Nanobody variants against a bacterial cytochrome c domain-containing protein

The target is a bacterial cytochrome c domain-containing protein: MRLHALLVITLVAACGEDVIGEDTAASCPPTDPPSFTNFGEAFFTSYCLDCHSQAKRGDDRNGAPVTIDFDTRSLVRENTSRIDKQAAFGPAAQNRLMPPSDHAAQPTDAERIRLGEYIGCEIGR

The starting nanobody, numbered sequentially along its chain, is: EVQLVESGGGLVQAGGSLRLSCVASGIILSDHLLAWYRQPPGNERDWVATIVGDIIRYADSVKGRFTVSRDNAKNTLYLQMNSLEPEDTATYYCWDLTSQIWGQGTLVTVSS

Folding the sequences together gives this model.
């Protein structure tokens, strides 16, 4: 536990390079499960594909790694752990690292919970 | 009771226009992730467009022809459909992904 005293400069904390959040432990709900068609496509298109799209090149990717894209269900399935730890809510974690804080819109808490459930469905949890 | 109710569907000639409405009751839509989906006859539901805040996205098949808008004062989502083609024939659904609530659908038929 690090004390956050008034005397301590709030700007001097050094963290490791790992800016990945925690596994949410979210599971697929037994009724009305989210799918790529009824949830994922709209979610990723709205919040993620500005940067994480195979259609984006160079500077248009805004720093997103070339191999990390969410245009299709298959691409999302290749990245489930990353998506979970960056953006999803679940019983074990509430991750808000993506989208970046300057993105024009942010998922609500309810939408992040549903994202965790969606990831749970994709991985069989 | 929470409901989304679509209206504005009907029969229209190719090249024509329609405006669909989706009125919400029992929930406030203003900051929700909202979407239009459509189900062509004999096919699965397909995503058409989304709106969240000022971000609006369209499926490639409708870009430039369809426009989504939201009137927060009326708690209503709109879909303006221009330059309609027979392939646009479908039941159109509004979908509140935030609350996970579907509307009942409104049928659009585009004749050649």

Every structure and every effect on binding here is computed rather than measured, reflecting how a prediction model judges the interface.

1. We begin with two mutations in the binder, L to K at position 33 in CDR1 and R to T at position 57 in CDR2. Our reference, the starting nanobody, has no reliable placement on the target, so we cannot say what either residue touches. The variant is inferior by the score. Its placement is also uncertain, and no contacts explain the result.

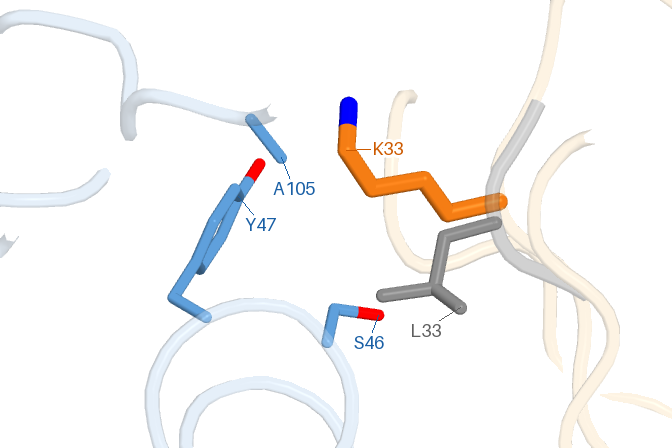
L to K at binder position 33, with the reference overlaid on the variant's pose, shows the old side chain in gray, the new in orange and target S46, Y47 and A105 in blue. Only one of the repeated predictions is pictured each time, with dashes for its possible hydrogen bonds; only those that persist from model to model count as bonds in the text.

2. In CDR3 we try L to V at position 97 and T to H at position 98, neither with known partners. The pair is expected to reduce affinity. One side chain shortens and the other gains a ring, but the model is too unsure to show which matters.

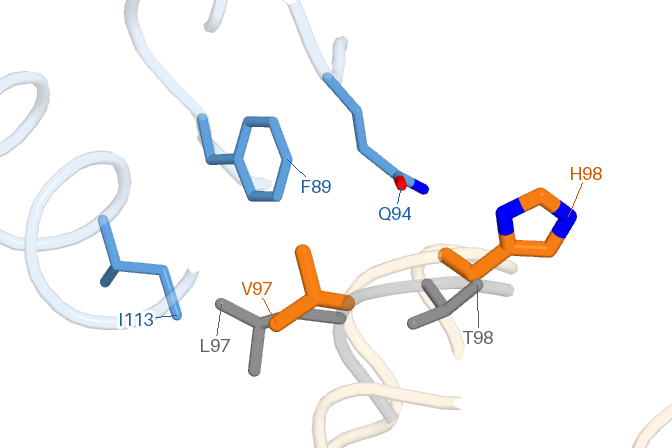
L to V at position 97 and T to H at position 98 appear with target F89, Q94 and I113, the reference overlaid on the variant's pose.

3. Two binder threonines with undefined contacts change next: T to Q at position 50 in CDR2 and T to F at position 98. This variant comes out behind in the prediction. Both replacements are bulkier, though without a trustworthy complex we cannot blame crowding.

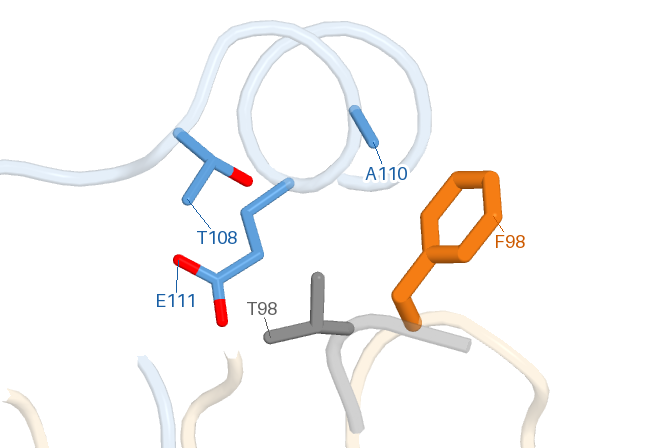
T to F at position 98 is shown beside target T108, A110 and E111.

4. Now we pair D to T at position 31 in CDR1 with V to P at position 52 in CDR2, again without known contacts. Together they are expected to hurt. The binding site remains unresolved; proline restricts a backbone, but nothing shows that to be the cause.

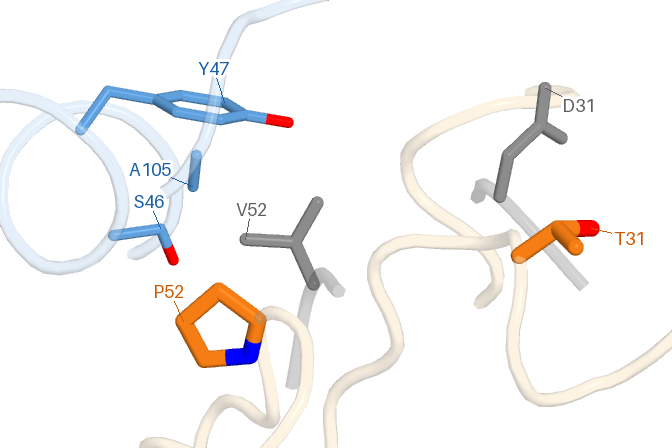
V to P at position 52 and D to T at position 31 are drawn with target S46, Y47 and A105.

5. The same valine changes alone, V to N at position 52. Predicted affinity falls. No dependable contacts emerge, so we can only tentatively infer that this position prefers valine's branched, nonpolar side chain to a polar amide.

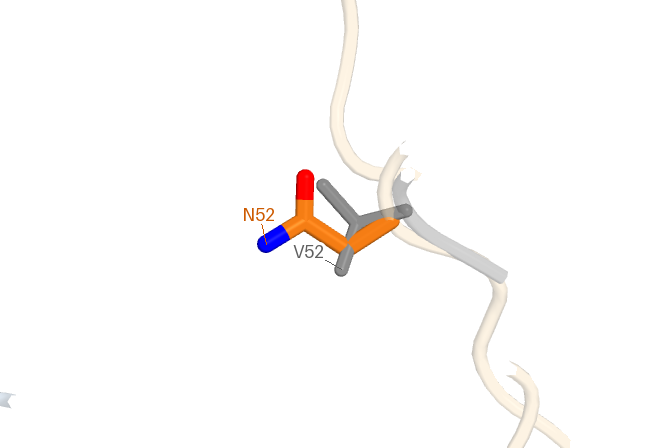
V to N at position 52 is shown with the reference overlaid on the variant's pose and no target residue near enough to draw.

6. With R to G at position 57, we remove a long, positively charged side chain whose partners are unknown. The variant scores below the reference and finds no definite docking position. Lost charge or a looser backbone might be responsible.

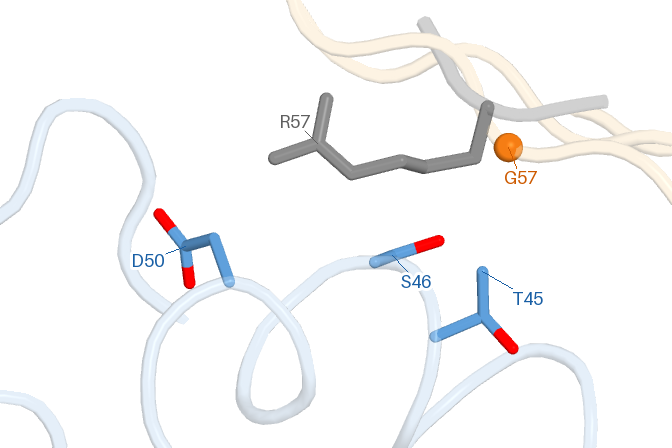
R to G at position 57 appears near target T45, S46 and D50.

7. Here we exchange two hydrophobic residues with no assigned contacts, I to F at position 55 in CDR2 and W to M at position 95 in CDR3. The modelled interface deteriorates. Its geometry stays doubtful, and we cannot separate adding one aromatic group from removing another.

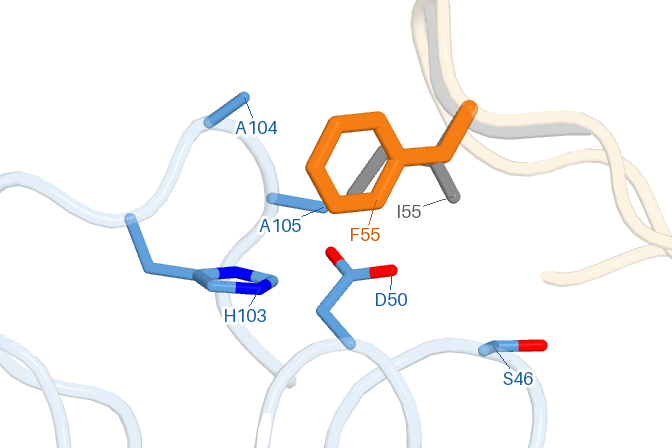
I to F at position 55 is drawn among target S46, D50, H103, A104 and A105.

8. This variant carries L to M at position 97 and Q to L at position 100, CDR3 sites whose partners are undetermined. The prediction puts it behind the reference. Position 100 gives up its side-chain hydrogen bonding, but there is no credible pose to connect that with the outcome.

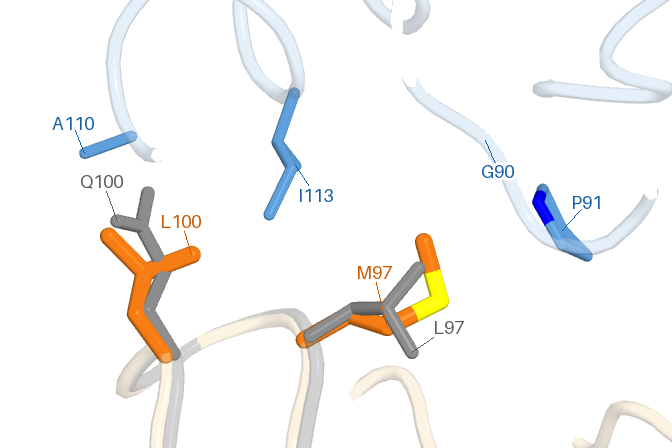
L to M at position 97 and Q to L at position 100 appear with target G90, P91, A110 and I113, the reference overlaid on the variant's pose.

9. Two aliphatic residues, also without established contacts, give way to hydroxyl-bearing ones: L to Y at position 33 and I to T at position 55. Affinity is expected to drop. The model cannot place this binder with any assurance, leaving the cause open.

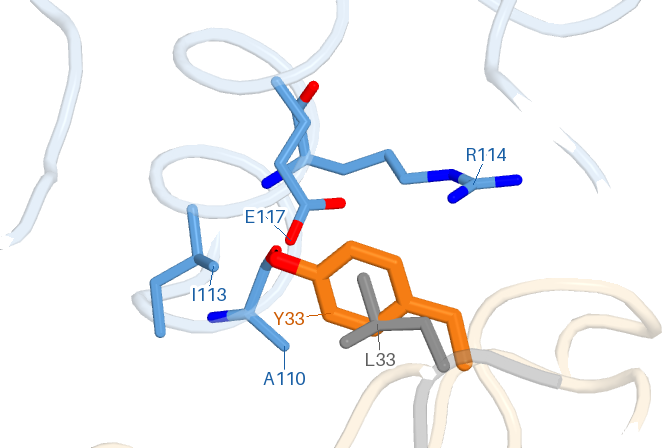
L to Y at position 33 is shown with target A110, I113, R114 and E117, the reference overlaid on the variant's pose.

10. We replace two charged residues of unknown role, using D to Y at position 31 and R to N at position 57. By the score, the result is inferior. It offers no firm contacts to interpret, and the starting nanobody remains the reference.

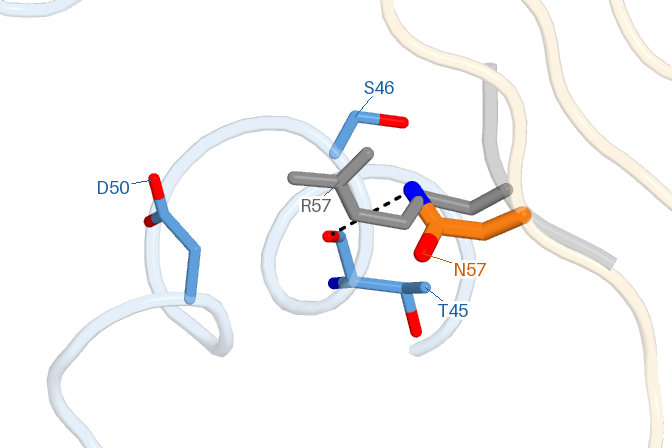
R to N at position 57 sits beside target T45, S46 and D50.

11. Within CDR2 we combine D to S at position 54 with R to K at position 57, neither with known partners. The modelled interface improves, and both mutations pass into a new reference. The nanobody now has a defined pose: its K57 lies against target T45 and forms a salt bridge with target D50, while its S54 just grazes target A104. Shedding a negative charge while keeping a positive one plausibly suits this acidic target, although neither mutation can take the credit alone.

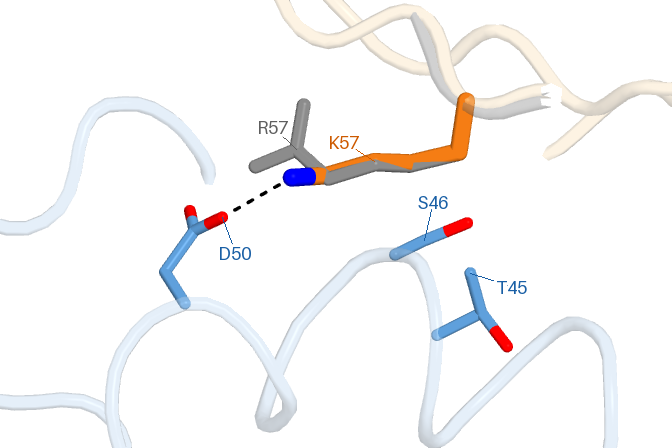
R to K at position 57 sits beside target T45, S46 and D50.

12. On this background we make T to I at position 98, where the threonine rests against target E111 and hydrogen-bonds to it. The mutation is expected to hurt, and the pose becomes uncertain again. Isoleucine keeps the branching but lacks the hydroxyl, which suggests that hydrogen bonding matters here.

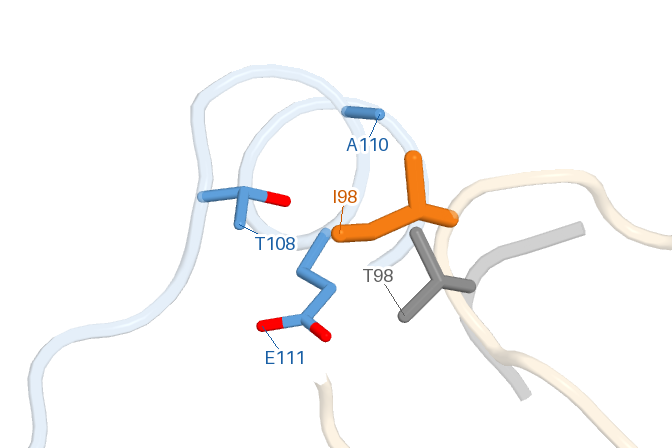
T to I at position 98 is shown with target T108, A110 and E111.

13. Next come V to L at position 52 and T to N at position 98. The valine nestles against target Y47 and A105, and the threonine bonds to target E111. This variant comes out far behind in the prediction, with no reliable contacts left. Leucine may be too long for the valine's space, or asparagine may hold its polar group at an unsuitable angle; the pair cannot tell us which.

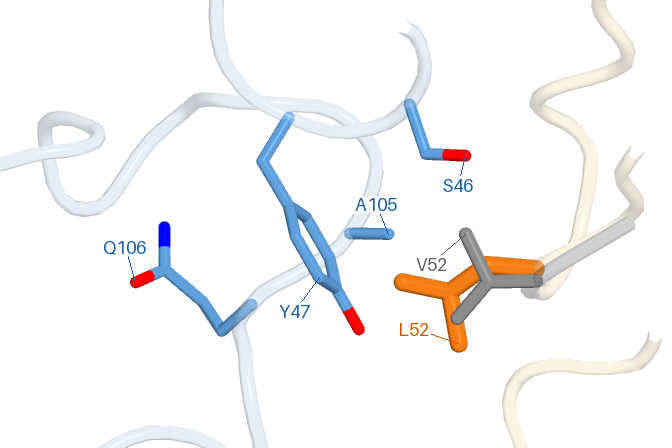
V to L at position 52 appears with target S46, Y47, A105 and Q106, the variant overlaid on the reference's pose.

14. Consider Q to E at position 100, where the glutamine lies along target R114 and shares a hydrogen bond with it. The modelled interface deteriorates sharply. We might have anticipated a salt bridge, yet the binder loses its defined placement. Since the shape hardly changes, the likely trouble is the missing amide or an added negative charge at a site that includes target E111 and E117.

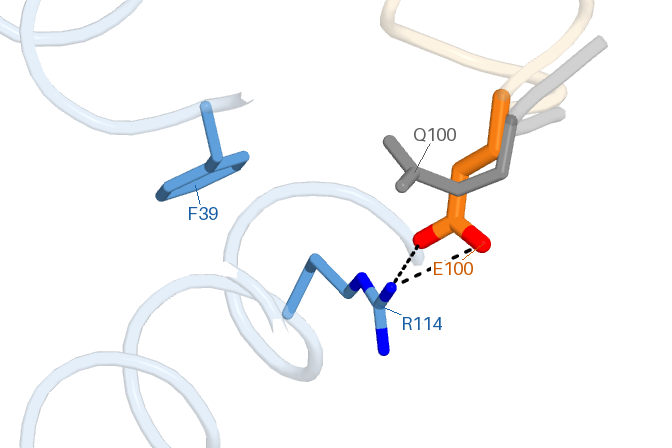
Q to E at position 100 is drawn with target F39 and R114.

15. We now try D to N at position 31 with K to R at position 57. The aspartate has no consistent partner, while the lysine meets target T45 and D50. The prediction is essentially level, and we keep the reference. Binder N31 still makes no lasting contact, and R57 reproduces both the packing and the salt bridge. Either positive residue seems acceptable, hinting that position 54 mattered in variant 11.

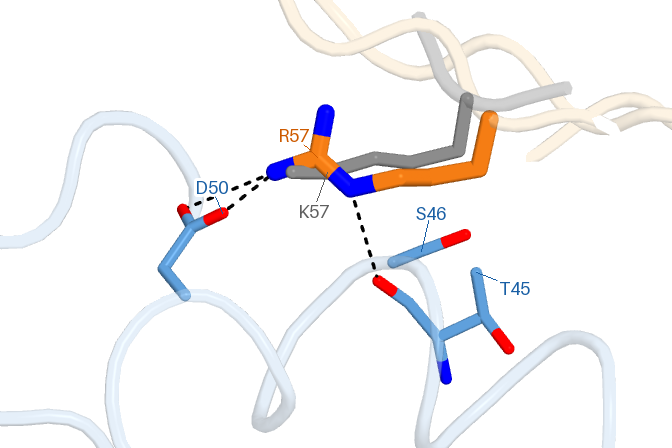
K to R at position 57 appears beside target T45, S46 and D50.

16. This variant has L to M at position 33 and I to L at position 55, whose original side chains touch target Y47 and A104, respectively. It is expected to reduce affinity greatly, and the model no longer settles on a pose. Both replacements are hydrophobic, so shape probably matters at one or both sites.

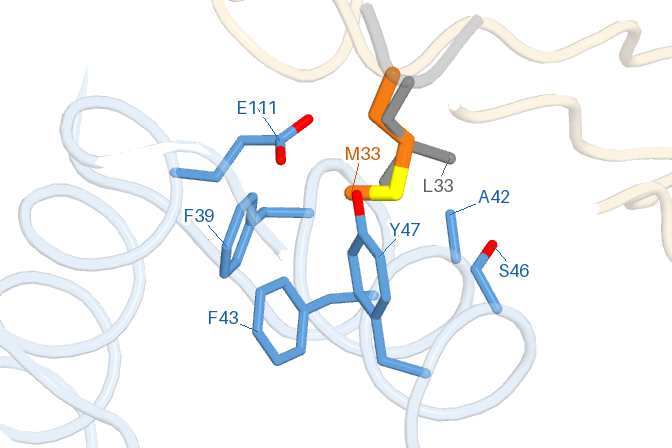
L to M at position 33 is shown among target F39, A42, F43, S46, Y47 and E111.

17. We revisit K to R at position 57, now alongside T to D at position 98. The lysine engages target T45 and D50, and the threonine target E111. The variant is far inferior by the score, and its contacts cannot be assigned. Because arginine is tolerated in variant 15, suspicion falls on the aspartate, which target E111 could repel.

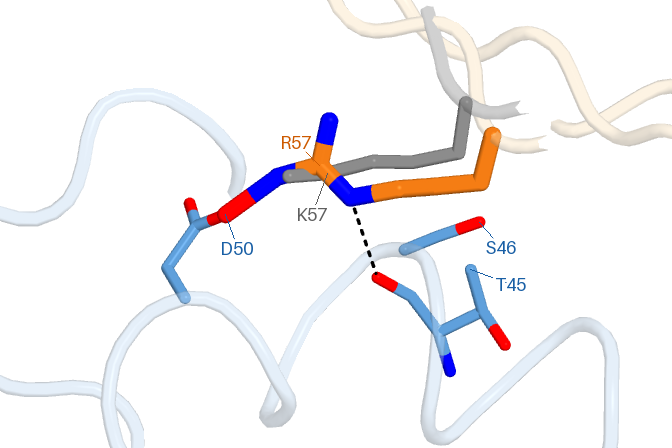
K to R at position 57 is drawn with target T45, S46 and D50.

18. Here we make D to R at position 31 and I to V at position 55. The aspartate lacks a regular partner, and the isoleucine leans on target A104. The pair comes out ahead in the prediction and joins the reference. Binder R31 only brushes target T108, whereas V55 fits against target S46, A104 and A105. The smaller side chain may let CDR2 seat more closely, and the charge reversal may complement the acidic surface, but their shares are unresolved.

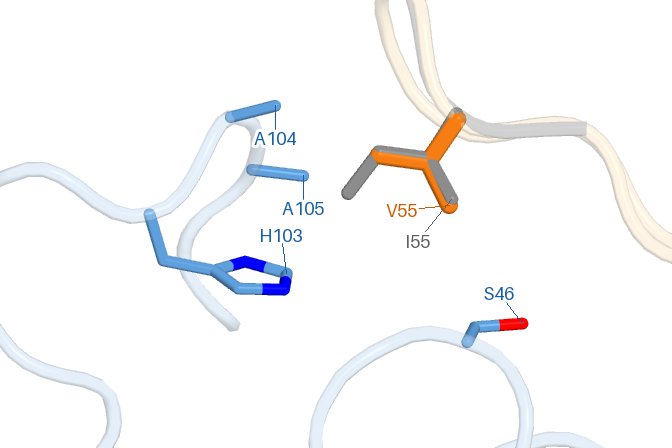
I to V at position 55 appears among target S46, H103, A104 and A105.

19. We return to the threonine that touches and hydrogen-bonds to target E111, with T to H at position 98. The mutation is expected to enhance affinity greatly, and we keep it. Binder H98 hydrogen-bonds to target T108 and rests against T108 and A110. Elsewhere, binder W47, W95 and L97 gain packing with target A42, F39 and F43, respectively. Binder Y37 loses its hydrogen bond to the backbone of target T37, and binder T50 gives up its contact with target A42 and its bond to S46. Histidine's combination of a flat ring and hydrogen bonding may allow this resettling, since isoleucine, phenylalanine, asparagine and aspartate each lack at least one of those features. The same mutation comes out behind in variant 2, so its benefit probably depends on keeping L97 or on the mutations adopted since.

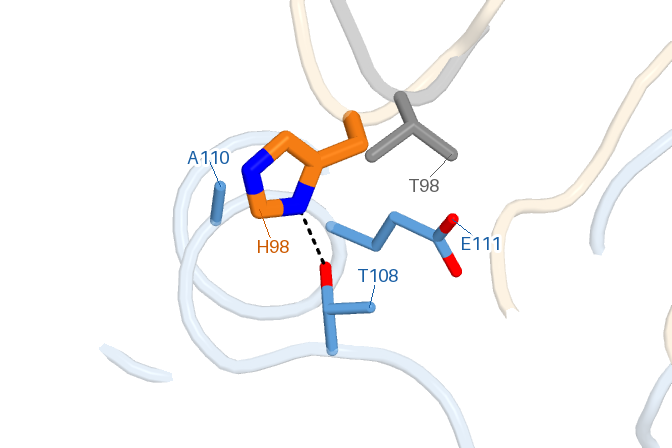
T to H at position 98 is shown with target T108, A110 and E111.

The best design overall is variant 19, far superior to the start by the score and with a confidently predicted interface. It carries D to R at position 31, D to S at position 54, I to V at position 55, R to K at position 57 and T to H at position 98.

Its sequence is: EVQLVESGGGLVQAGGSLRLSCVASGIILSRHLLAWYRQPPGNERDWVATIVGSVIKYADSVKGRFTVSRDNAKNTLYLQMNSLEPEDTATYYCWDLHSQIWGQGTLVTVSS

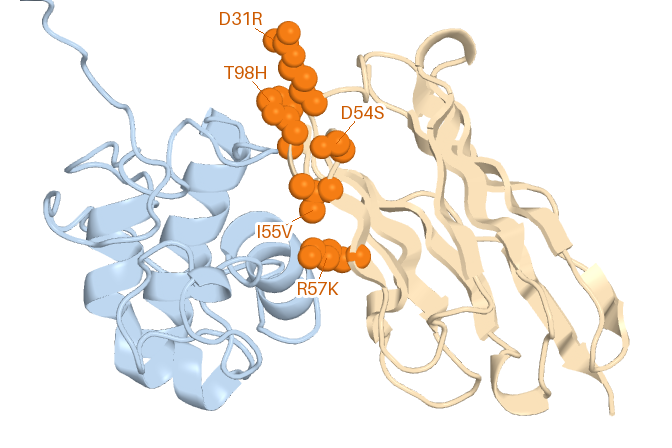
The whole final complex has the target in pale blue and the binder in pale orange, with side chains that differ from the start as orange spheres.

So what does this target want from a binder? The predictions favor closely fitted hydrophobic side chains over its aromatic residues. Binder L33 and V52 cover target Y47, binder W95 meets target F39, and binder L97 meets both F39 and F43. A compact valine at binder position 55 lies against target S46 and A104. The framework contributes too, with binder W47 against target E41, A42 and T45, and binder Y37 hydrogen-bonded to the backbone of target N38.

Around that core, the predictions favor a positive side chain at binder position 57 for target D50, histidine at 98 for target T108 and A110, and neutral glutamine at 100 for target R114. Target E111 takes a hydrogen bond from the backbone of binder L33. Serine at binder position 54 and arginine at 31 make little contact, and each accompanies a predicted gain only as half of a pair.

The clearest things to avoid, by these predictions, are glutamate at binder position 100, isoleucine at 98, asparagine at 52 and glycine at 57. Aspartate at 98 is probably unfavorable too. Paired mutations also argue for caution with seemingly mild swaps, such as methionine at 33 or leucine at 52 or 55, where being hydrophobic does not appear to be enough.